Q: The target is a MutT/nudix family protein from the Terrabacteria group.

Target sequence: MIKCVCLVEEKDNKLLLVQVRHRNKYYFPGGKIDESESYVVALQRELKEELQLDLTTHELEFIGTVVGEAYPQHDTLTELNGYRTTRFIDWSQIHTDNEITDIQWFDIEDTTYIAPAVITWIDNFLKEE

Starting antibody Fv, numbered sequentially along each chain: VH: QVQLVQSGAEVKKPGASVKVSCKAFGYSFTTHSIHWVRQAPGQGLEWVGWISPYYGKAKYAQKFQGRVTMTRDTSISTAYMELSRLRSDDTAVYYCARFFNPAVEELDDVWGQGTMVTVSS VL: DIQMTQSPSSVSASVGDRVTIACRASQDIVDLLNWYQQRPGKAPQLLIYAADNLASGVPSRFSGSGSGTDFTLTINSLQPEDFATYYCQQSLSLRYTFGGGTKLEIK

Co-folded model of the target and the binder:
Amino acid sequence: MIKCVCLVEEKDNKLLLVQVRHRNKYYFPGGKIDESESYVVALQRELKEELQLDLTTHELEFIGTVVGEAYPQHDTLTELNGYRTTRFIDWSQIHTDNEITDIQWFDIEDTTYIAPAVITWIDNFLKEE
Amino acid sequence: QVQLVQSGAEVKKPGASVKVSCKAFGYSFTTHSIHWVRQAPGQGLEWVGWISPYYGKAKYAQKFQGRVTMTRDTSISTAYMELSRLRSDDTAVYYCARFFNPAVEELDDVWGQGTMVTVSS
Amino acid sequence: DIQMTQSPSSVSASVGDRVTIACRASQDIVDLLNWYQQRPGKAPQLLIYAADNLASGVPSRFSGSGSGTDFTLTINSLQPEDFATYYCQQSLSLRYTFGGGTKLEIK
Repeated sequence: MIKCVCLVEEKDNKLLLVQVRHRNKYYFPGGKIDESESYVVALQRELKEELQLDLTTHELEFIGTVVGEAYPQHDTLTELNGYRTTRFIDWSQIHTDNEITDIQWFDIEDTTYIAPAVITWIDNFLKEE
Repeated sequence: QVQLVQSGAEVKKPGASVKVSCKAFGYSFTTHSIHWVRQAPGQGLEWVGWISPYYGKAKYAQKFQGRVTMTRDTSISTAYMELSRLRSDDTAVYYCARFFNPAVEELDDVWGQGTMVTVSS
Repeated sequence: DIQMTQSPSSVSASVGDRVTIACRASQDIVDLLNWYQQRPGKAPQLLIYAADNLASGVPSRFSGSGSGTDFTLTINSLQPEDFATYYCQQSLSLRYTFGGGTKLEIK
């Protein structure tokens, strides 16, 4: 099982997701947790590396966890530990690095290009029953 | 100091409802799920459900689906569990708990003191 | 819901003994298995998380092992304060479940 931290940004029934290496599915900004670091520090590091965001750990608040299918791996689970930020971010001004090939807002009702574990997040926290 | 403080014991008749409160102190209420666990006299632990204080979304054990509602009021850092159509076998101590979560810097589990709910004619 | 089966339901042992408690899940839960201790008249308290990690302040005589469906709690050299009821609990599903409990009694 792959343990990850991620940033969950929500607006108007949409999620902010990133594309890595032109893959066909998008997922939350974030990454794998290294053995020697805390979860929030891992997210702080990943956001700085991927999106050049210098957030403090106090600006990252845990909001939930799901276990879902990993992507692009097969037959592997991932644990997504989601955080929100208390800082206002103008996402239109964020640029990507070589690994992140796109950033978009995705409607939670159209999951065509959304990775499986993000769909699990939507089903558990964002969809009404 | 982190603690969960529950409302007092209740005595109810079959068919009634009960609402137990759980007030959180000493931590950011929205950063942890609140779980409800019950224990009938002389019996084991039974998970009832949980609520995300951030999203307000709850999940319930299948046996309680349709009879339990979990809510919260973030302005007073309080979670609630309401159990309806009470039966004598709902007699139990009801605990609220903040379970261990390594994703949050404060890693200990925290349990309320328990609320005895007695259902009898 | 995922069923958690503990065995034995009770065990008698003496101070200094080694005790092993088993927990079985009805499906693969990876390592998402916790152990709780409940002393008489008290709320439960976390003992082990993620199958084999000791919670804060838990003595090293406690250990956990297992993955998949079969898990074990071991107490080496029992102390008087260890006589309690022990519960396993899975957290793979968002509908958590506890095992039936194992009561550890002084012989």

A: All structures and binding outcomes discussed here are computed predictions, not measurements.

Q: Would light L92F help or hurt the interaction with the target?

A: Neither, really, in the prediction, so the starting design remains the current lead. In CDR-L3, the leucine only grazes target V67 and L77. Phenylalanine rests more fully against target L77, and light D31 gains a salt bridge to target K3, but these contacts bring no clear advantage.

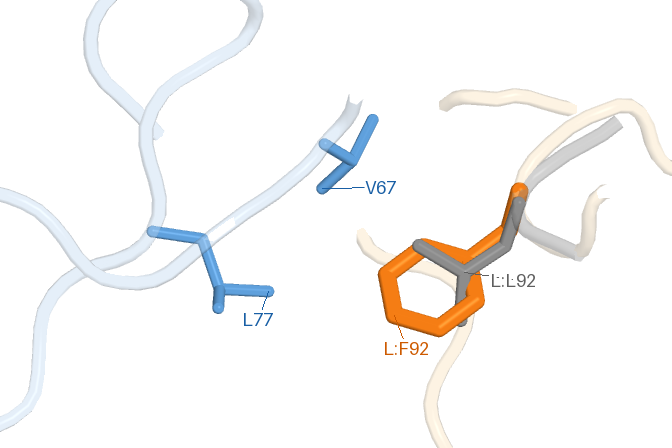
Light L92F beside target V67 and L77, with the old side chain gray, the new one orange and target residues blue. Only one of the repeated predictions is pictured each time, with dashes for its possible hydrogen bonds; the text counts only contacts that most of the models share.

Q: Does heavy T31S/A103P damage the interface?

A: No, binding is predicted to hold, and the current lead stays. In CDR-H1, serine turns a glancing contact with target F62 into a hydrogen bond to its backbone. In CDR-H3, proline keeps alanine's packing against target Y39, F62 and N81 but loses the backbone hydrogen bond to target Y83. Elsewhere, heavy Y55 loses its hydrogen bonds, while heavy K57 and K59 gain polar contacts. Gains and losses may cancel.

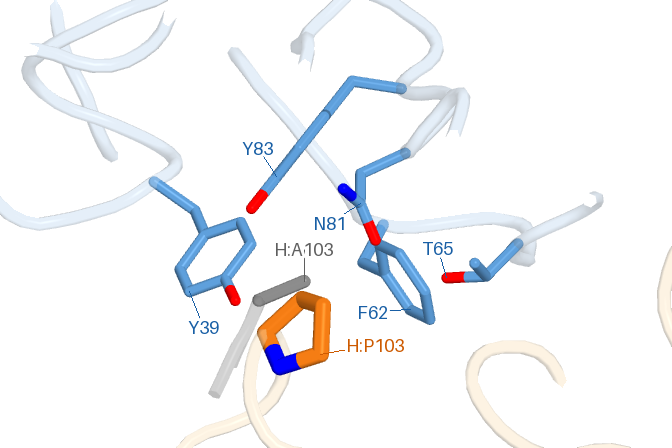
Heavy A103P among target Y39, F62, N81 and Y83.

Q: Compare heavy S52I with the current lead: which binds more tightly?

A: Neither; their predicted binding looks equivalent, so serine stays. Both side chains lie against target F125 from CDR-H2, and isoleucine's extra hydrophobic bulk finds no new partner. Heavy K59 gains a salt bridge to target E129, while heavy Y55 loses touch with target E10.

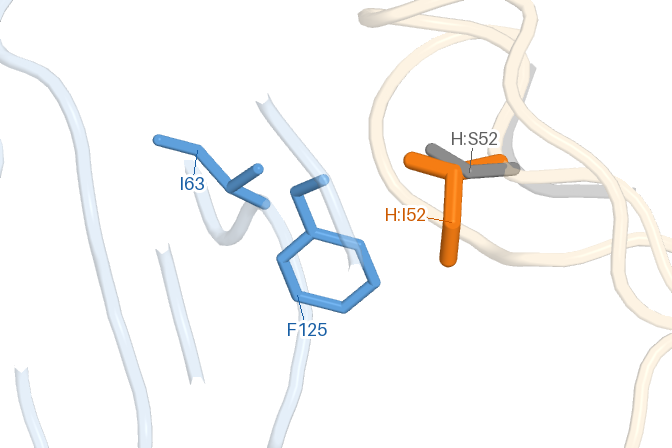
Heavy S52I near target I63 and F125.

Q: Would heavy S52N help or hurt?

A: It is predicted to help, and this variant becomes the current lead. Asparagine keeps serine's contact with target F125 and adds a hydrogen bond to the backbone of target I63, in a strand. Its amide probably reaches a partner that serine is too short for and that isoleucine's side chain cannot bond to.

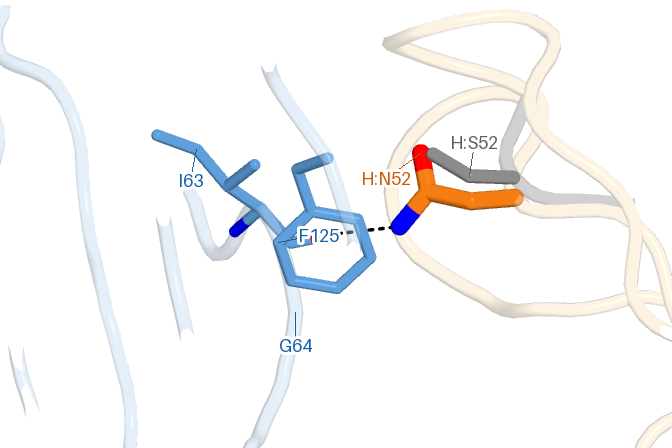
Heavy S52N with target I63, G64 and F125.

Q: Can you tell me whether heavy E106G damages the interface?

A: Binding is expected to hold, without improving, so the substitution is not kept. Neither glutamate nor glycine at this CDR-H3 position makes a lasting contact with the target, which may be why the side chain is dispensable. A salt bridge appears between heavy K59 and target E129, to no evident benefit.

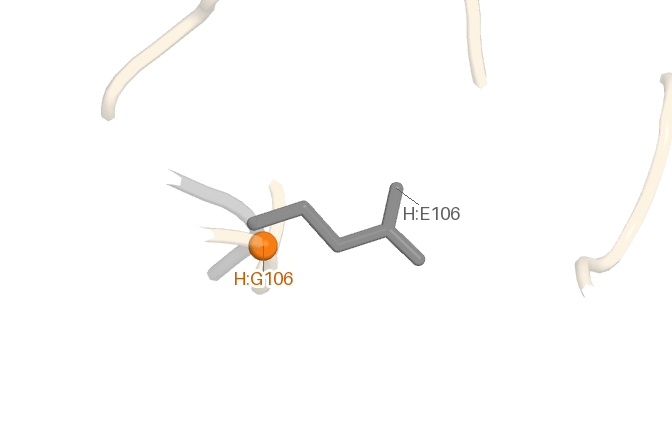
Heavy E106G, with no target residue near enough to be drawn.

Q: Which binds more tightly, heavy S33E or the current lead?

A: The S33E variant, by prediction, so it is carried forward along with heavy S52N. The CDR-H1 serine has no consistent target contact, whereas the longer glutamate just reaches target F62, G64 and T65. It may improve the fit along that strand, though such faint contacts do not fully explain the gain.

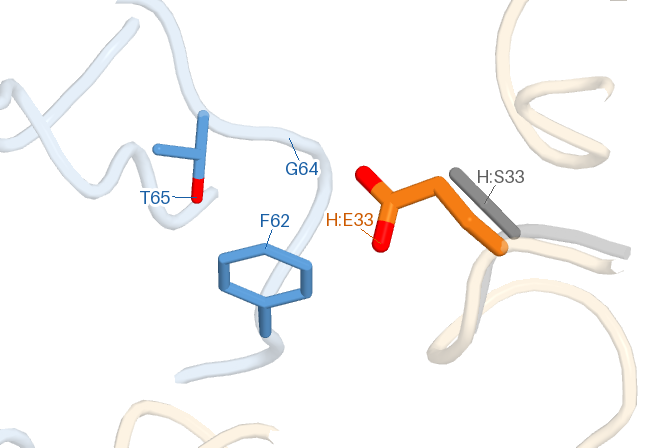
Heavy S33E beside target F62, G64 and T65.

Q: Does light L32Y help the interaction or hurt it?

A: Neither, as modelled, and leucine stays. Both residues sit against target M1 from CDR-L1, and tyrosine's hydroxyl adds a hydrogen bond to target E79. That bond may do little more than replace ones the two groups would otherwise make with water.

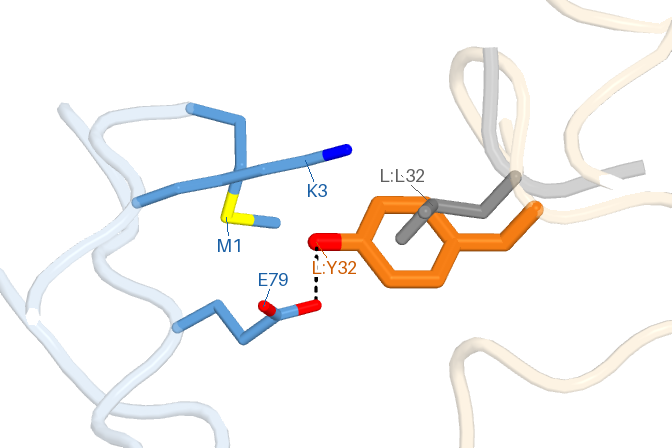
Light L32Y near target M1, K3 and E79.

Q: Is heavy K57W/A103M damaging to the interface?

A: Yes, predicted binding suffers greatly, and the pair is dropped. In the current lead, heavy K57 in CDR-H2 lies against target F125 and hydrogen-bonds to the backbone of target K127, while heavy A103 nestles among target Y39, F62 and N81. The variant cannot be placed reliably on the target, so its contacts are unknown. Added bulk could disturb either site, and this trial cannot separate the two.

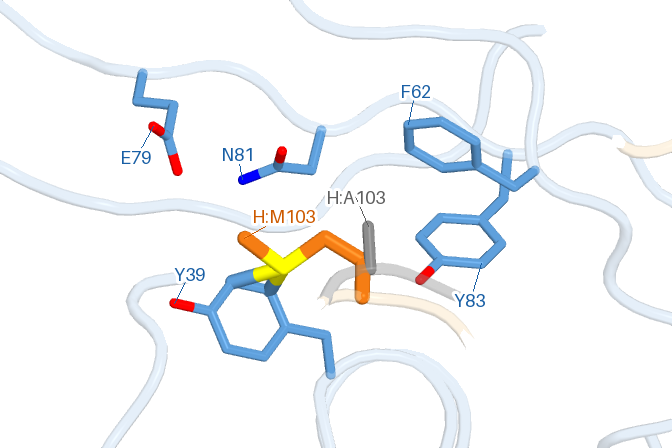
Heavy A103M with target Y39, F62, N81 and Y83.

Q: Between heavy Y55M and the current lead, which is the tighter binder?

A: The current lead, by a wide predicted margin, so it stays. The CDR-H2 tyrosine packs against target E10, I63, W121, F125 and L126, and hydrogen-bonds to target E10 and W121. Methionine retains only the packing with target I63 and F125. A flexible chain apparently cannot fill this site as the broad ring does, and added contacts from heavy N101 and light L94 do not compensate.

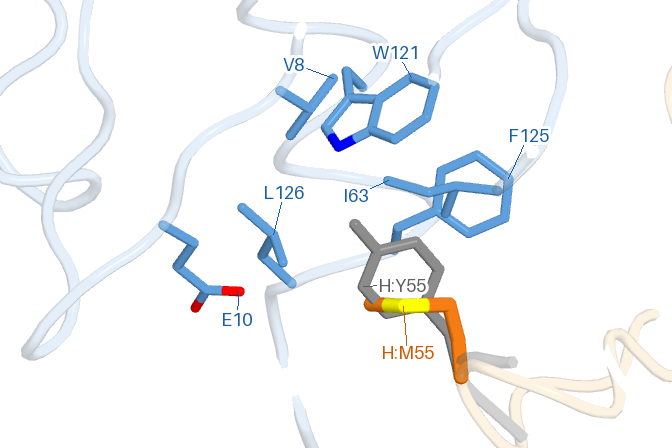
Heavy Y55M among target E10, I63, W121, F125 and L126.

Q: Would heavy T31D help or hurt binding?

A: Hurt, according to the prediction, and it is set aside. Threonine only brushes target F62, whereas aspartate puts a negative charge close to target E61. Repulsion between the carboxylates is the likely cause, which suggests that even a position with little contact can be sensitive to charge.

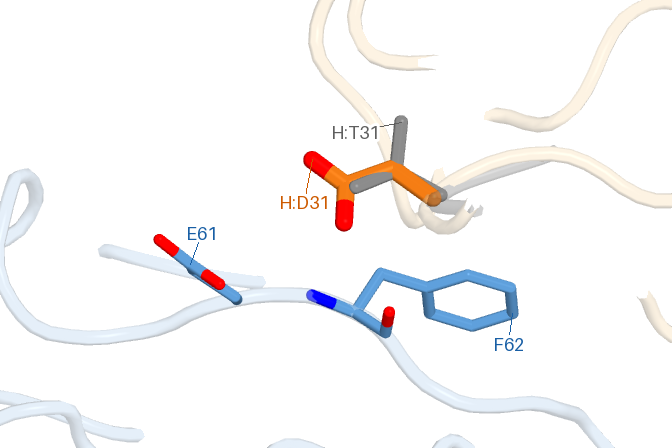
Heavy T31D next to target E61 and F62.

Q: Would heavy K57H damage the interface?

A: Yes, binding is expected to suffer badly, so lysine stays. Histidine still rests on target F125, but it hydrogen-bonds to that residue's backbone, where lysine bonds to the backbone of target K127. Lysine's reach and positive charge may suit the end of this target helix and the acidic tail after it better than a shorter, mostly neutral ring.

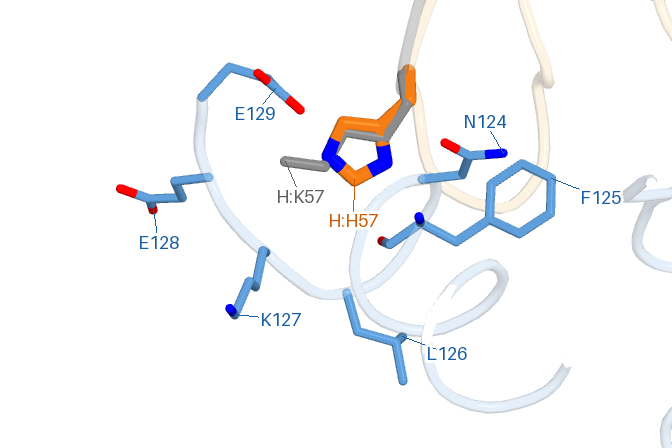
Heavy K57H beside target F125, K127, E128 and E129.

Q: Compare heavy T31I/L107S with the current lead: which holds the target more tightly?

A: The T31I/L107S variant is predicted to, and both substitutions join the current lead. Isoleucine at heavy 31 skims target F62 just as threonine does, and heavy 107, in CDR-H3, has no persistent target contact as either leucine or serine. The contacts do not explain the gain, and neither substitution can be credited alone.

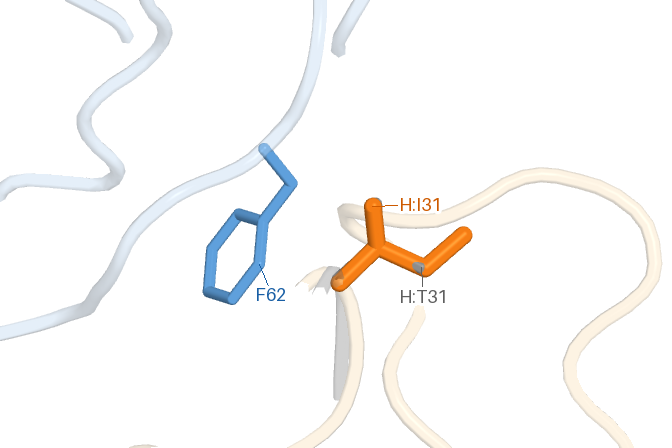
Heavy T31I near target F62.

Q: Is heavy A103V a help or a hindrance?

A: A hindrance to predicted binding, so alanine stays. Valine keeps the contacts with target Y39, F62 and N81, but presses against target Y83 in place of the backbone hydrogen bond. Neighbouring heavy P102 and E105 lose their contacts with target Y39 and V40, respectively, although heavy W50 and light L94 gain packing elsewhere. The branched side chain probably nudges CDR-H3 out of position.

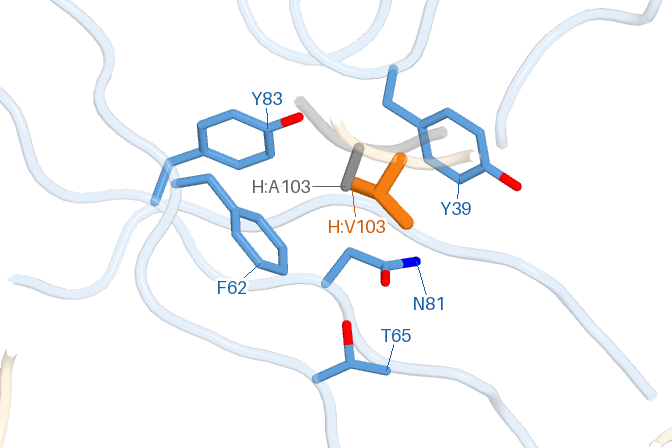
Heavy A103V among target Y39, F62, N81 and Y83.

Q: Can you say whether heavy A103F harms the interface?

A: It does: modelled binding is far weaker, and the current lead stands. Phenylalanine preserves alanine's contacts, including the bond to target Y83, and also reaches target V5 and I33. Heavy W50 gains contact with target F125, while heavy E105 leaves target V40. The contacts alone do not explain so large a drop, but accommodating the ring may strain the loop's fit.

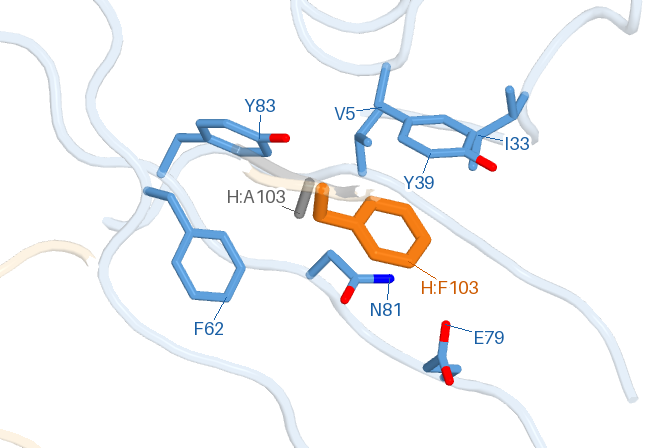
Heavy A103F with target V5, I33, Y39, F62, N81 and Y83.

Q: Which binds more tightly, the current lead or heavy P102Y/A103V?

A: The current lead is predicted to bind far more tightly and is retained. Tyrosine keeps proline's contact with target Y39 and adds a hydrogen bond to target E79, while valine keeps alanine's packing but loses the bond to target Y83. Again heavy W50 meets target F125 and heavy E105 parts from target V40. Since valine alone costs less, replacing the rigid proline probably adds to the harm, at least in this pairing.

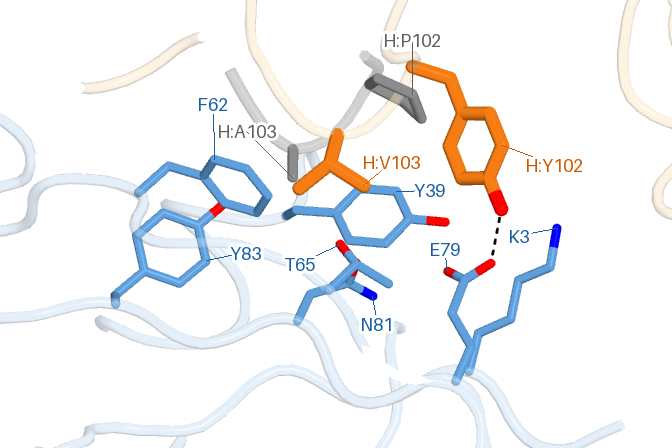
Heavy P102Y/A103V near target Y39, F62, E79, N81 and Y83.

Q: Would heavy Y55I help or hurt the interaction?

A: Hurt, and severely, in the prediction, so tyrosine stays. Like methionine, isoleucine contacts only target I63 and F125, giving up target E10, W121 and L126. Heavy N52 also loses its packing against target F125, while light V30 picks up target M1. Hydrophobic character alone seems insufficient here.

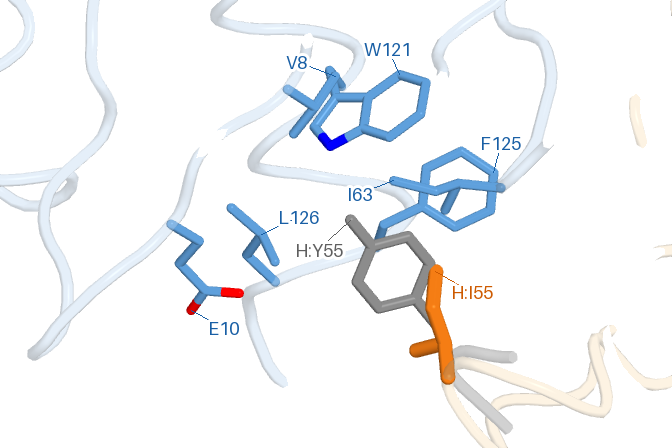
Heavy Y55I among target E10, I63, W121, F125 and L126.

Q: Which design comes out best overall?

A: The one carrying heavy T31I/S33E/S52N/L107S. It is predicted to bind far better than the starting design, with a confidently modelled interface in which heavy E33 now rests against target F62.

Its sequence: VH: QVQLVQSGAEVKKPGASVKVSCKAFGYSFTIHEIHWVRQAPGQGLEWVGWINPYYGKAKYAQKFQGRVTMTRDTSISTAYMELSRLRSDDTAVYYCARFFNPAVEESDDVWGQGTMVTVSS VL: DIQMTQSPSSVSASVGDRVTIACRASQDIVDLLNWYQQRPGKAPQLLIYAADNLASGVPSRFSGSGSGTDFTLTINSLQPEDFATYYCQQSLSLRYTFGGGTKLEIK

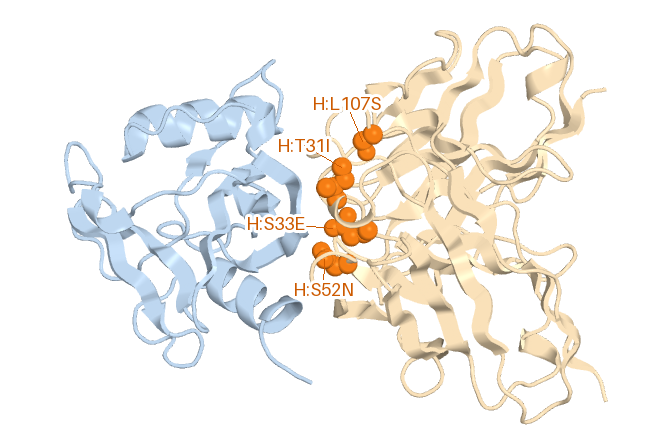
The whole final complex, with the target pale blue, the binder pale orange and side chains that differ from the start as orange spheres.

Q: What does this target want from a binder?

A: The predictions favor an interface carried by heavy CDR-H2 and CDR-H3. Around target I63 and F125, they prefer asparagine at heavy 52 to reach the strand's backbone, tyrosine at heavy 55 and a long, positively charged lysine at heavy 57. The tyrosine's broad packing may matter more than its hydrogen bonds, which one variant loses without a net cost.

Against target Y39, F62 and N81, they favor proline at heavy 102 and a compact residue at heavy 103, where alanine fits and proline is tolerated in the pairing tried. They also favor glutamate at heavy 33, beside target F62, and isoleucine at heavy 31 together with serine at heavy 107.

They argue against branched or bulky side chains at heavy 103, nonaromatic hydrophobic ones at heavy 55, histidine at heavy 57 and negative charge at heavy 31, near target E61. The light-chain aromatics tried add contacts without improving predicted binding, so preserving the fit of the heavy loops appears to matter more than simply touching more of the target.